The starting design is a 69-residue minibinder against an SCP domain-containing protein from Ideonella sakaiensis.

Target: MPLAGALLLALAACGSPRAPAVASPGPVPVPGVCPALPAGAQAVVDELNLARAQPQAYAQLVAQHYASLGRDRVFTRGELRVQMTEGRPAVDEAIAYLKRAAPQPPLVADACLSDAAQAHALDLGRGTAVGHVGSDRSQPSERASRRLGRPTACGENLSQGPETARDHVIALIVDDGVASRAHRTNVFGADYRRVGVGLATHPVFRTVNVNLLCRDAML

Starting design: MYTITFELLSDNELKIKQDPLTIILDVENPKEYIEKVIKSLGMSYTGESSKSEKGLLEIKVTFSDKNLK

Co-folded model of the target and the binder:
């Protein structure tokens, strides 16, 4: 007799009373078979692809977004006042980066990557996960690989607070307070071909955006 | 460990920080607001309070990894 936790939802068979457990129940994800993109996910994909395809033109959108940024490093974004860590220097550096960045191939929206990203976005908004580690202790590439049913290498970007796809992508590119600019590096990653997007609400920061940016098979 | 910092800037103005994010909100009852946030995020209050250099009160809330399942 297995211990009580496993027994509550599974039956053992005689003879084999441990007849193979047939999980019947709530939706169990089947690798490679995934729901349609979450609402709003395509807008984030389109915005990522705008930045990747036209980085020099995108510099103007970044400049407009921070037009109200004052010496106190505060700007208004929707109903929120946001205080930047670096402020104008990070914005200016991002604009300079964009003006010399090479265009990158478009990312293809992927329903299974988006399902993985959506689950993590919901966990972040509910406080059942923080950062990149899932509520089940999974890492981003592990979550992507599991939903796709094959090994997949991914970077993950998280952004909280912006209300629009544009504002999310601008924030990831400016990457204020993150000296490595790792989020920007992921946005312009030359090896990425597919993207999953998850979107959820957050009780403090209003929004959560999760982007899984993944390679295709290498050869 | 996951930390959100709440700093009361005035009687009705609250700064909320989770690196690298910082926002400033106008709230009527800061303590009640903080308690609602803690509850809605499933966090355990294990932080401390102190008088901030720029505000009336600073409260830190830490998030135990054991509450992540």

The binder's third strand lies along a target strand, with Thr22 and Ile24 making backbone hydrogen bonds to target Gln83 and Arg81. Binder Glu13 and Asp26 form salt bridges with that arginine. Nearby, the binder's sheet and helix cover a hydrophobic target loop made of Pro203, Val204 and Phe205. All structures and outcomes here are computed by a model, not measured.

## Candidate 1: Thr22Tyr

Binder Thr22, which pairs with target Gln83 and rests against it, becomes tyrosine. Computed binding drops sharply, and no reliable pose emerges. Threonine suits a strand well, and a bulky ring may disturb the pairing, so the starting design remains the running best.

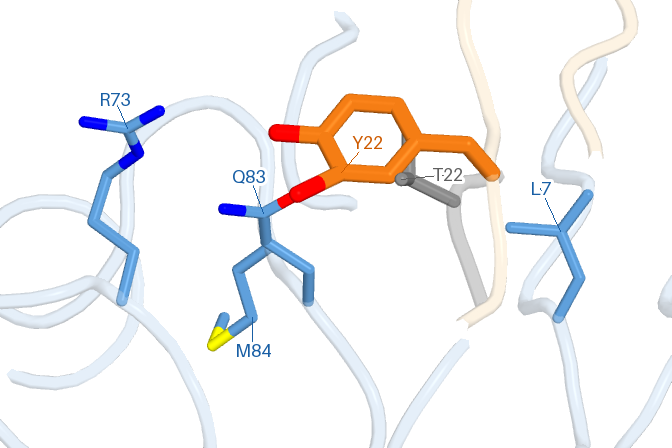
Thr22Tyr near target Arg73, Gln83 and Met84, with the old side chain gray, the new one orange and target residues blue. These views use one predicted model apiece and draw its polar contacts as dashes; some don't hold up in repeat predictions, and the text doesn't count them.

## Candidate 2: Ile16His and Lys69Asn

Ile16, in the binder's second strand, sits against target Val204, while terminal Lys69 only grazes target Thr128. With both swapped, the candidate is predicted to bind far more weakly and cannot be placed with confidence. A polar histidine facing valine is the likelier cause, though the swaps are not separated.

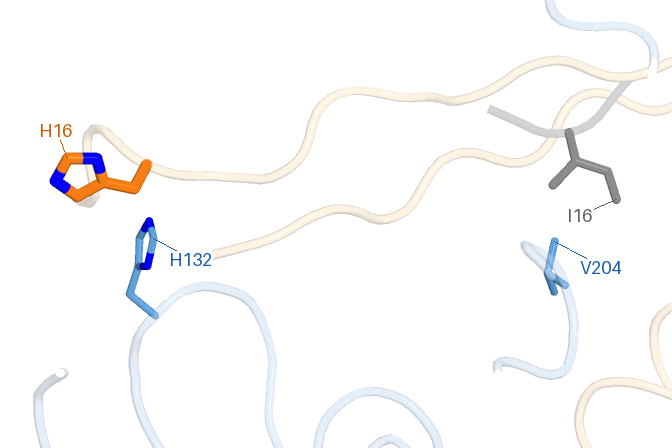
Ile16His, overlaid on the earlier pose, with target His132 and Val204.

## Candidate 3: Pro20Asn and Met43Leu

Both swaps fall in binder loops: Pro20 leans on target Gly177 and Val178, and Met43 has no stable partner. Together they are expected to enhance affinity, and this becomes the running best. The pose shifts, Asn20 only skims target Thr85, Gly177 and Val178, and Leu43 settles onto target Gly127. Glycine leaves its backbone exposed for a hydrophobic side chain to cover, which may help, but either swap could be responsible.

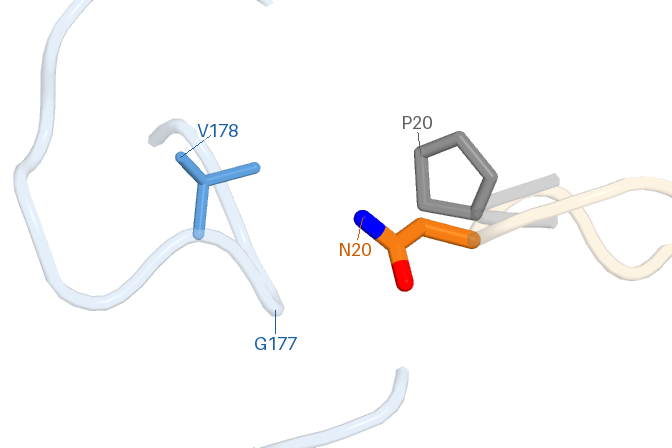
Pro20Asn with target Gly177 and Val178, the old binder overlaid on the new pose.

## Candidate 4: Leu21Val and Leu43Met

Leu21, in the binder's third strand, touches target Gln160 and Phe205, and Leu43, now returning to methionine, covers target Gly127. Computed binding goes down, so neither swap is kept. In a shifted pose, Met43 still meets Gly127, but Val21 retains only Phe205. Valine's shorter reach may account for part of the loss.

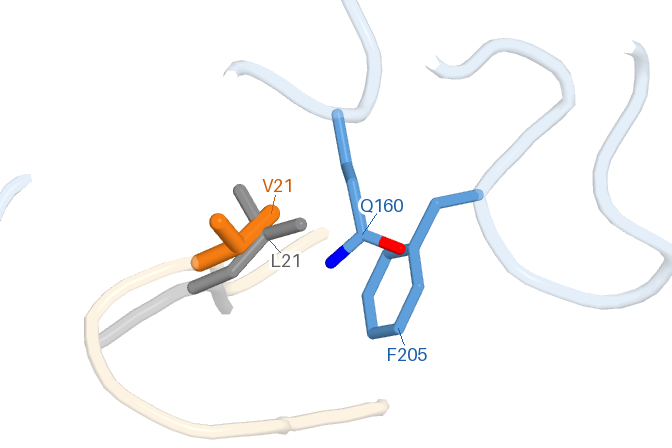
Leu21Val beside target Gln160 and Phe205.

## Candidate 5: Ile4Leu and Leu41Phe

Ile4, in the binder's first strand, brushes target Val204, and Leu41, in the helix, rests on target Pro203. The pair is predicted to be advantageous and joins the running best. As the pose adjusts, Leu4 reaches target Phe205, Phe41 spans target Arg126, Gly127 and Pro203, and binder Tyr2 gains a hydrogen bond to target His202. The broad ring plausibly bridges neighbouring patches, although Leu4 may contribute too.

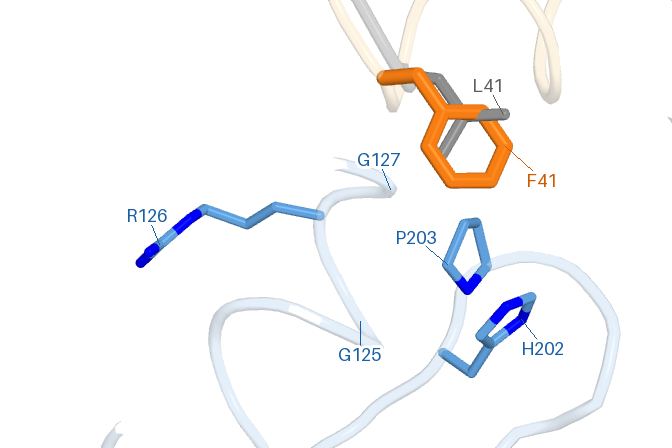
Leu41Phe among target Gly125, Arg126, Gly127, His202 and Pro203.

## Candidate 6: Val37Leu

Val37 projects from the binder's helix onto target Val204. Leucine here is expected to reduce affinity and is set aside. It still touches Val204, but Phe41 loses target Arg126 and Tyr2 loses its bond to target His202. Leucine branches farther from the backbone than valine and may nudge its neighbours out of place.

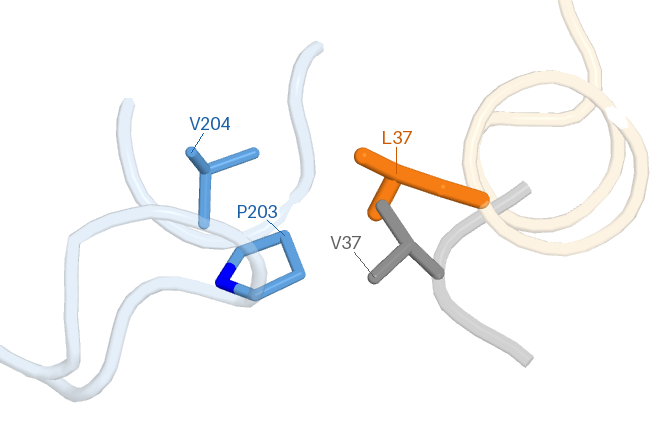
Val37Leu facing target Pro203 and Val204.

## Candidate 7: Val37Ile

The same valine, still against target Val204, now becomes isoleucine. Computed binding is about unchanged, and the running best keeps valine. Ile37 touches target Pro203 as well as Val204 in a shifted pose. Isoleucine shares valine's branching near the backbone, suggesting that shape matters more than size here. Tyr2's hydrogen bond disappears again, so its loss alone probably does not explain the leucine result.

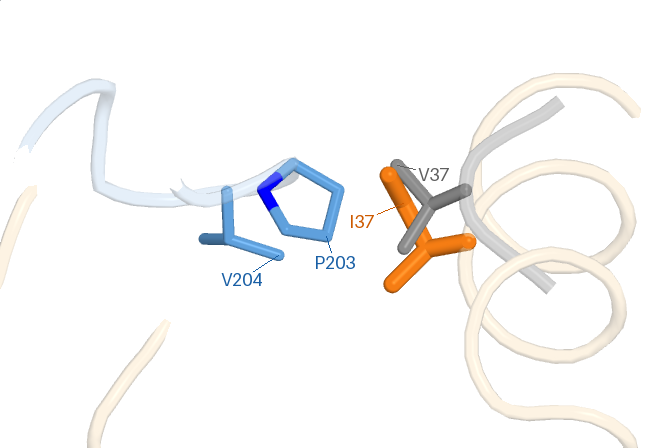
Val37Ile facing target Pro203 and Val204.

## Candidate 8: Asp65Gly

Asp65 lies in a binder loop, in marginal contact with target Thr128. With glycine there, the design is predicted to bind more tightly and becomes the running best. The pose moves, yet Gly65 has no lasting partner, so contacts do not explain the gain. Removing a charge or freeing the loop might help.

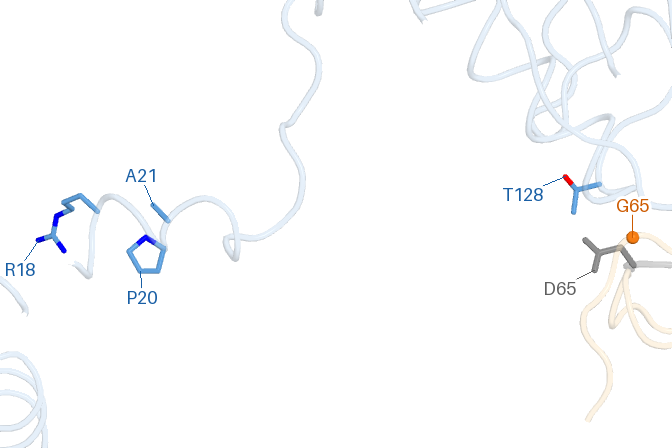
Asp65Gly with target Thr128, Arg18, Pro20 and Ala21.

## Candidate 9: Gln18Met

Gln18, in the binder's second strand, lies against target Phe205. Methionine is predicted to be severely damaging and is dropped. Met18 keeps that contact, but Tyr2 and Leu43 both leave target Gly127, and Tyr2's bond to target His202 breaks. Glutamine's polar tip may help seat the binder in a way a similarly sized hydrophobic chain cannot.

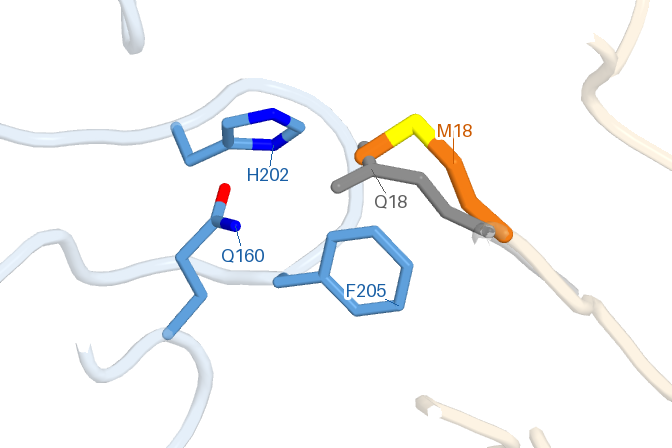
Gln18Met near target Gln160, His202 and Phe205.

## Candidate 10: Glu13Asp

Binder Glu13 forms a salt bridge with target Arg81, and this swap shortens it while keeping the charge. The candidate is predicted to bind more weakly, so glutamate stays. Asp13 still reaches the arginine, but the pose shifts and binder Asp26 loses its own bridge. Glutamate's length probably lets both acids engage at once.

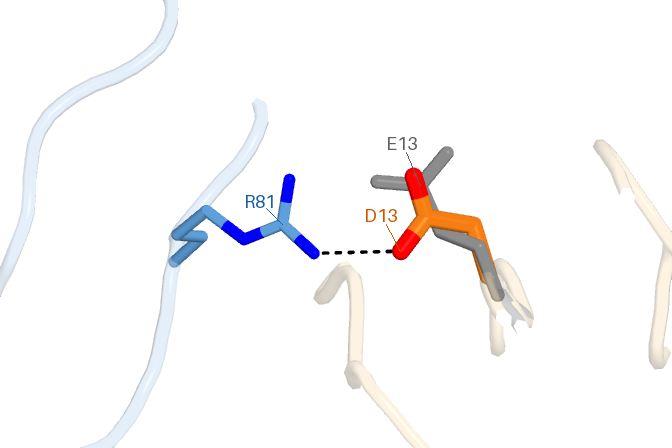
Glu13Asp with target Arg81, the old binder overlaid on the new pose.

## Candidate 11: Tyr2Phe

Tyr2, in the binder's first strand, covers target Gly127 and Val130 and hydrogen-bonds to target His202. Removing its hydroxyl makes computed binding go up, giving a new running best. Phe2 keeps Gly127 and Val130, while the hydrogen bond goes and Leu4 slips off target Phe205. The ring seems to be what counts, and the hydroxyl may not have repaid the cost of shedding its water.

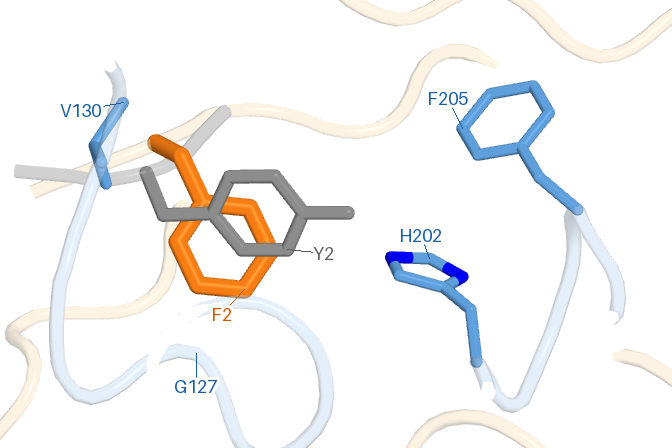
Tyr2Phe among target Gly127, Val130, His202 and Phe205.

## Candidate 12: Met1Ile and Leu4Trp

Binder Met1 and Leu4 make only glancing contact, with target Val130 and Val204 respectively. Swapping both is expected to reduce affinity greatly, and neither is retained. Ile1 has no regular partner, while Trp4 presses on target His202 and Val204. In the altered pose Asn20 gains target Gly177, but Phe2, Ser40 and Phe41 lose target Gly127, Pro203 and Arg126 respectively. Tryptophan may act as a wedge, though it is not tested alone.

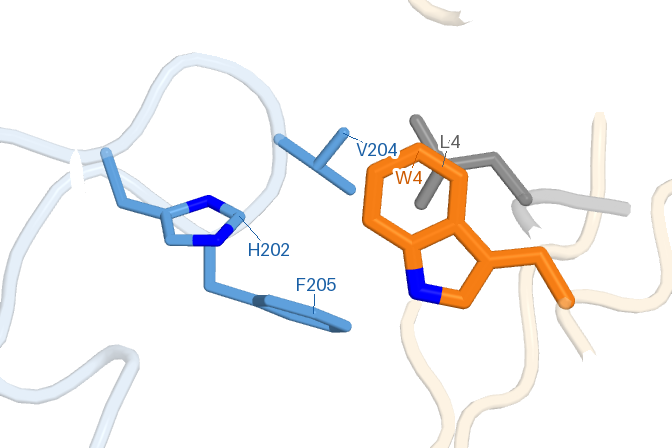
Leu4Trp against target His202, Val204 and Phe205.

## Candidate 13: Lys15Leu and Ile16Glu

In the binder's second strand, Lys15 hydrogen-bonds to target Gln83 and Ile16 rests on target Val204. The double swap is predicted to be highly damaging, leaving no trustworthy pose, and is discarded. Leucine's side chain cannot make lysine's hydrogen bond, and glutamate brings a charge to a hydrophobic surface. Either could be enough.

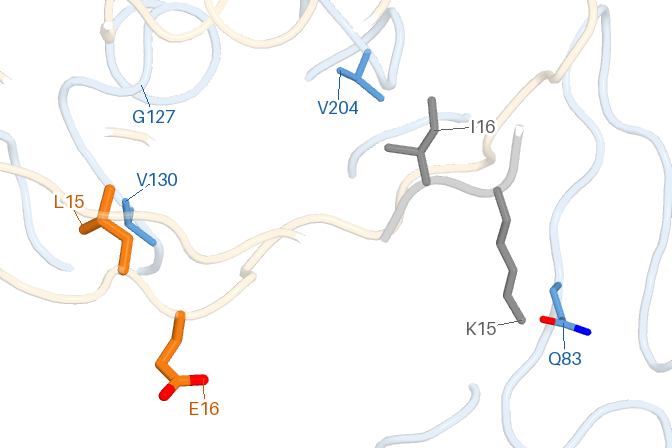
Ile16Glu and Lys15Leu, overlaid on the earlier pose, with target Gln83, Gly127, Val130 and Val204.

## Candidate 14: Glu7Phe and Gln18Met

Glu7, in the binder's first strand, has no consistent target contact, and Gln18 still lies on target Phe205. Computed binding falls, and the running best stands. Phe7 finds no partner and Met18 keeps Phe205, but the pose shifts and Lys15 loses its bond to target Gln83. This fits the earlier methionine result, though the other swap leaves the cause uncertain.

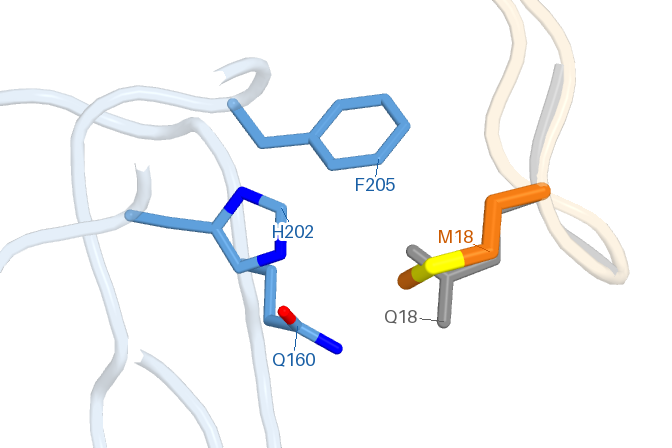
Gln18Met with target Gln160, His202 and Phe205, the old binder overlaid on the new pose.

## Candidate 15: Ile34Val

Ile34 sits in the binder's helix without a steady hold on the target. Trimming it to valine is expected to reduce affinity, so isoleucine remains. Val34 also stays clear of the target, and in the shifted pose Leu4 regains target Phe205. The contacts offer no explanation, but the binder's own packing may suffer.

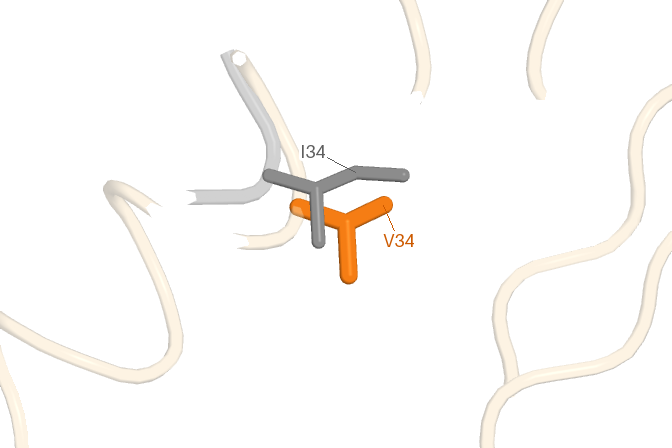
Ile34Val, with no target residue close enough to draw.

## Candidate 16: Leu4Asn and Leu25Ala

Binder Leu4 grazes target Val204, and Leu25, in the third strand, skims target Glu79, Leu80 and Arg81. This candidate is predicted to bind more weakly and is not adopted. Asn4 still grazes Val204, Ala25 loses touch with the target, and Lys15's bond to target Gln83 disappears. Both swaps remove hydrophobic bulk that may brace the binder's sheet.

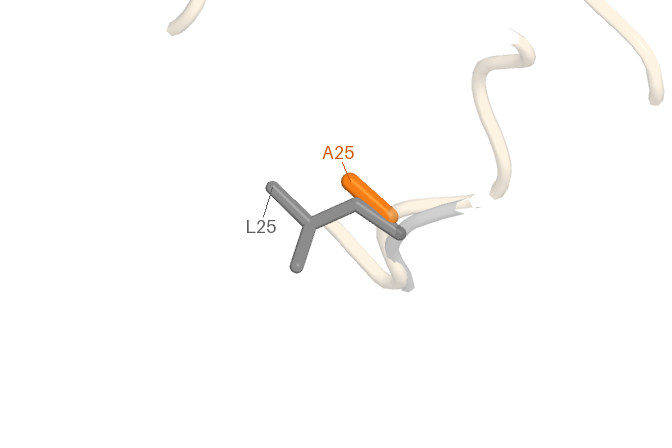
Leu25Ala, the old binder overlaid on the new pose, with no target residue close enough to draw.

## Candidate 17: Ile16Val

Binder Ile16, resting on target Val204, loses one carbon to become valine. The swap is predicted to be tolerated, with no clear gain, so isoleucine is kept. Val16 maintains the contact. Alongside the histidine and glutamate candidates, each of which carried a second swap, this suggests that hydrophobic character matters more here than exact length.

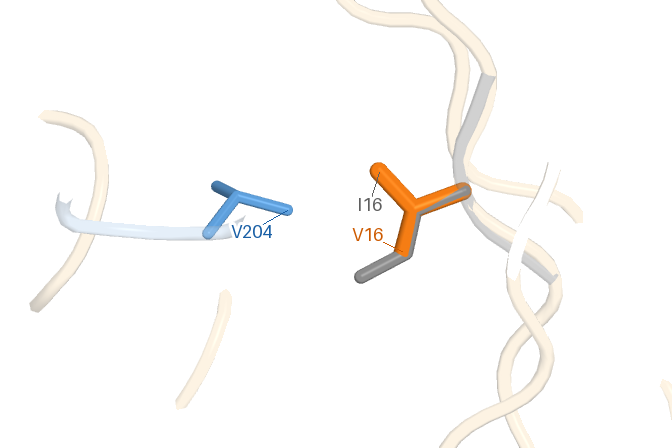
Ile16Val with target Val204, the old binder overlaid on the new pose.

## What the target wants

The best design overall is candidate 11, which carries Tyr2Phe, Ile4Leu, Pro20Asn, Leu41Phe, Met43Leu and Asp65Gly. It is predicted to bind far more tightly than the starting design, with a confidently modelled interface.

Final design: MFTLTFELLSDNELKIKQDNLTIILDVENPKEYIEKVIKSFGLSYTGESSKSEKGLLEIKVTFSGKNLK

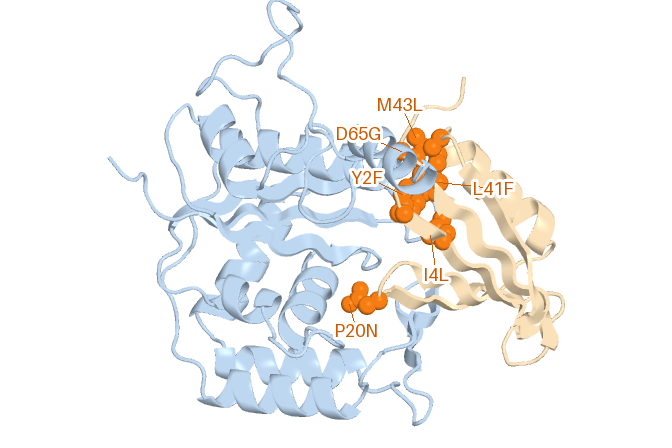
The final complex, with the target pale blue, the binder pale orange and side chains that differ from the start shown as orange spheres.

Along the target's strand, the predictions favor backbone pairing through binder Thr22 and Ile24, with Lys15 bonding to target Gln83 and both Glu13 and Asp26 engaging target Arg81. Over target Pro203 to Phe205, they favor isoleucine or valine at binder positions 16 and 37, Leu21 and Ile23, and polar Gln18. Around target Gly127, they favor hydrophobic cover from Phe2, Phe41 and Leu43. Away from the main contacts, Ile34 and Gly65 are preferred.

The predictions argue against tyrosine at binder position 22, methionine at 18, leucine at 37 and the shorter acid at 13. Less certainly, because these swaps came in pairs, they also discourage polar or charged residues at 16 and tryptophan or asparagine at 4.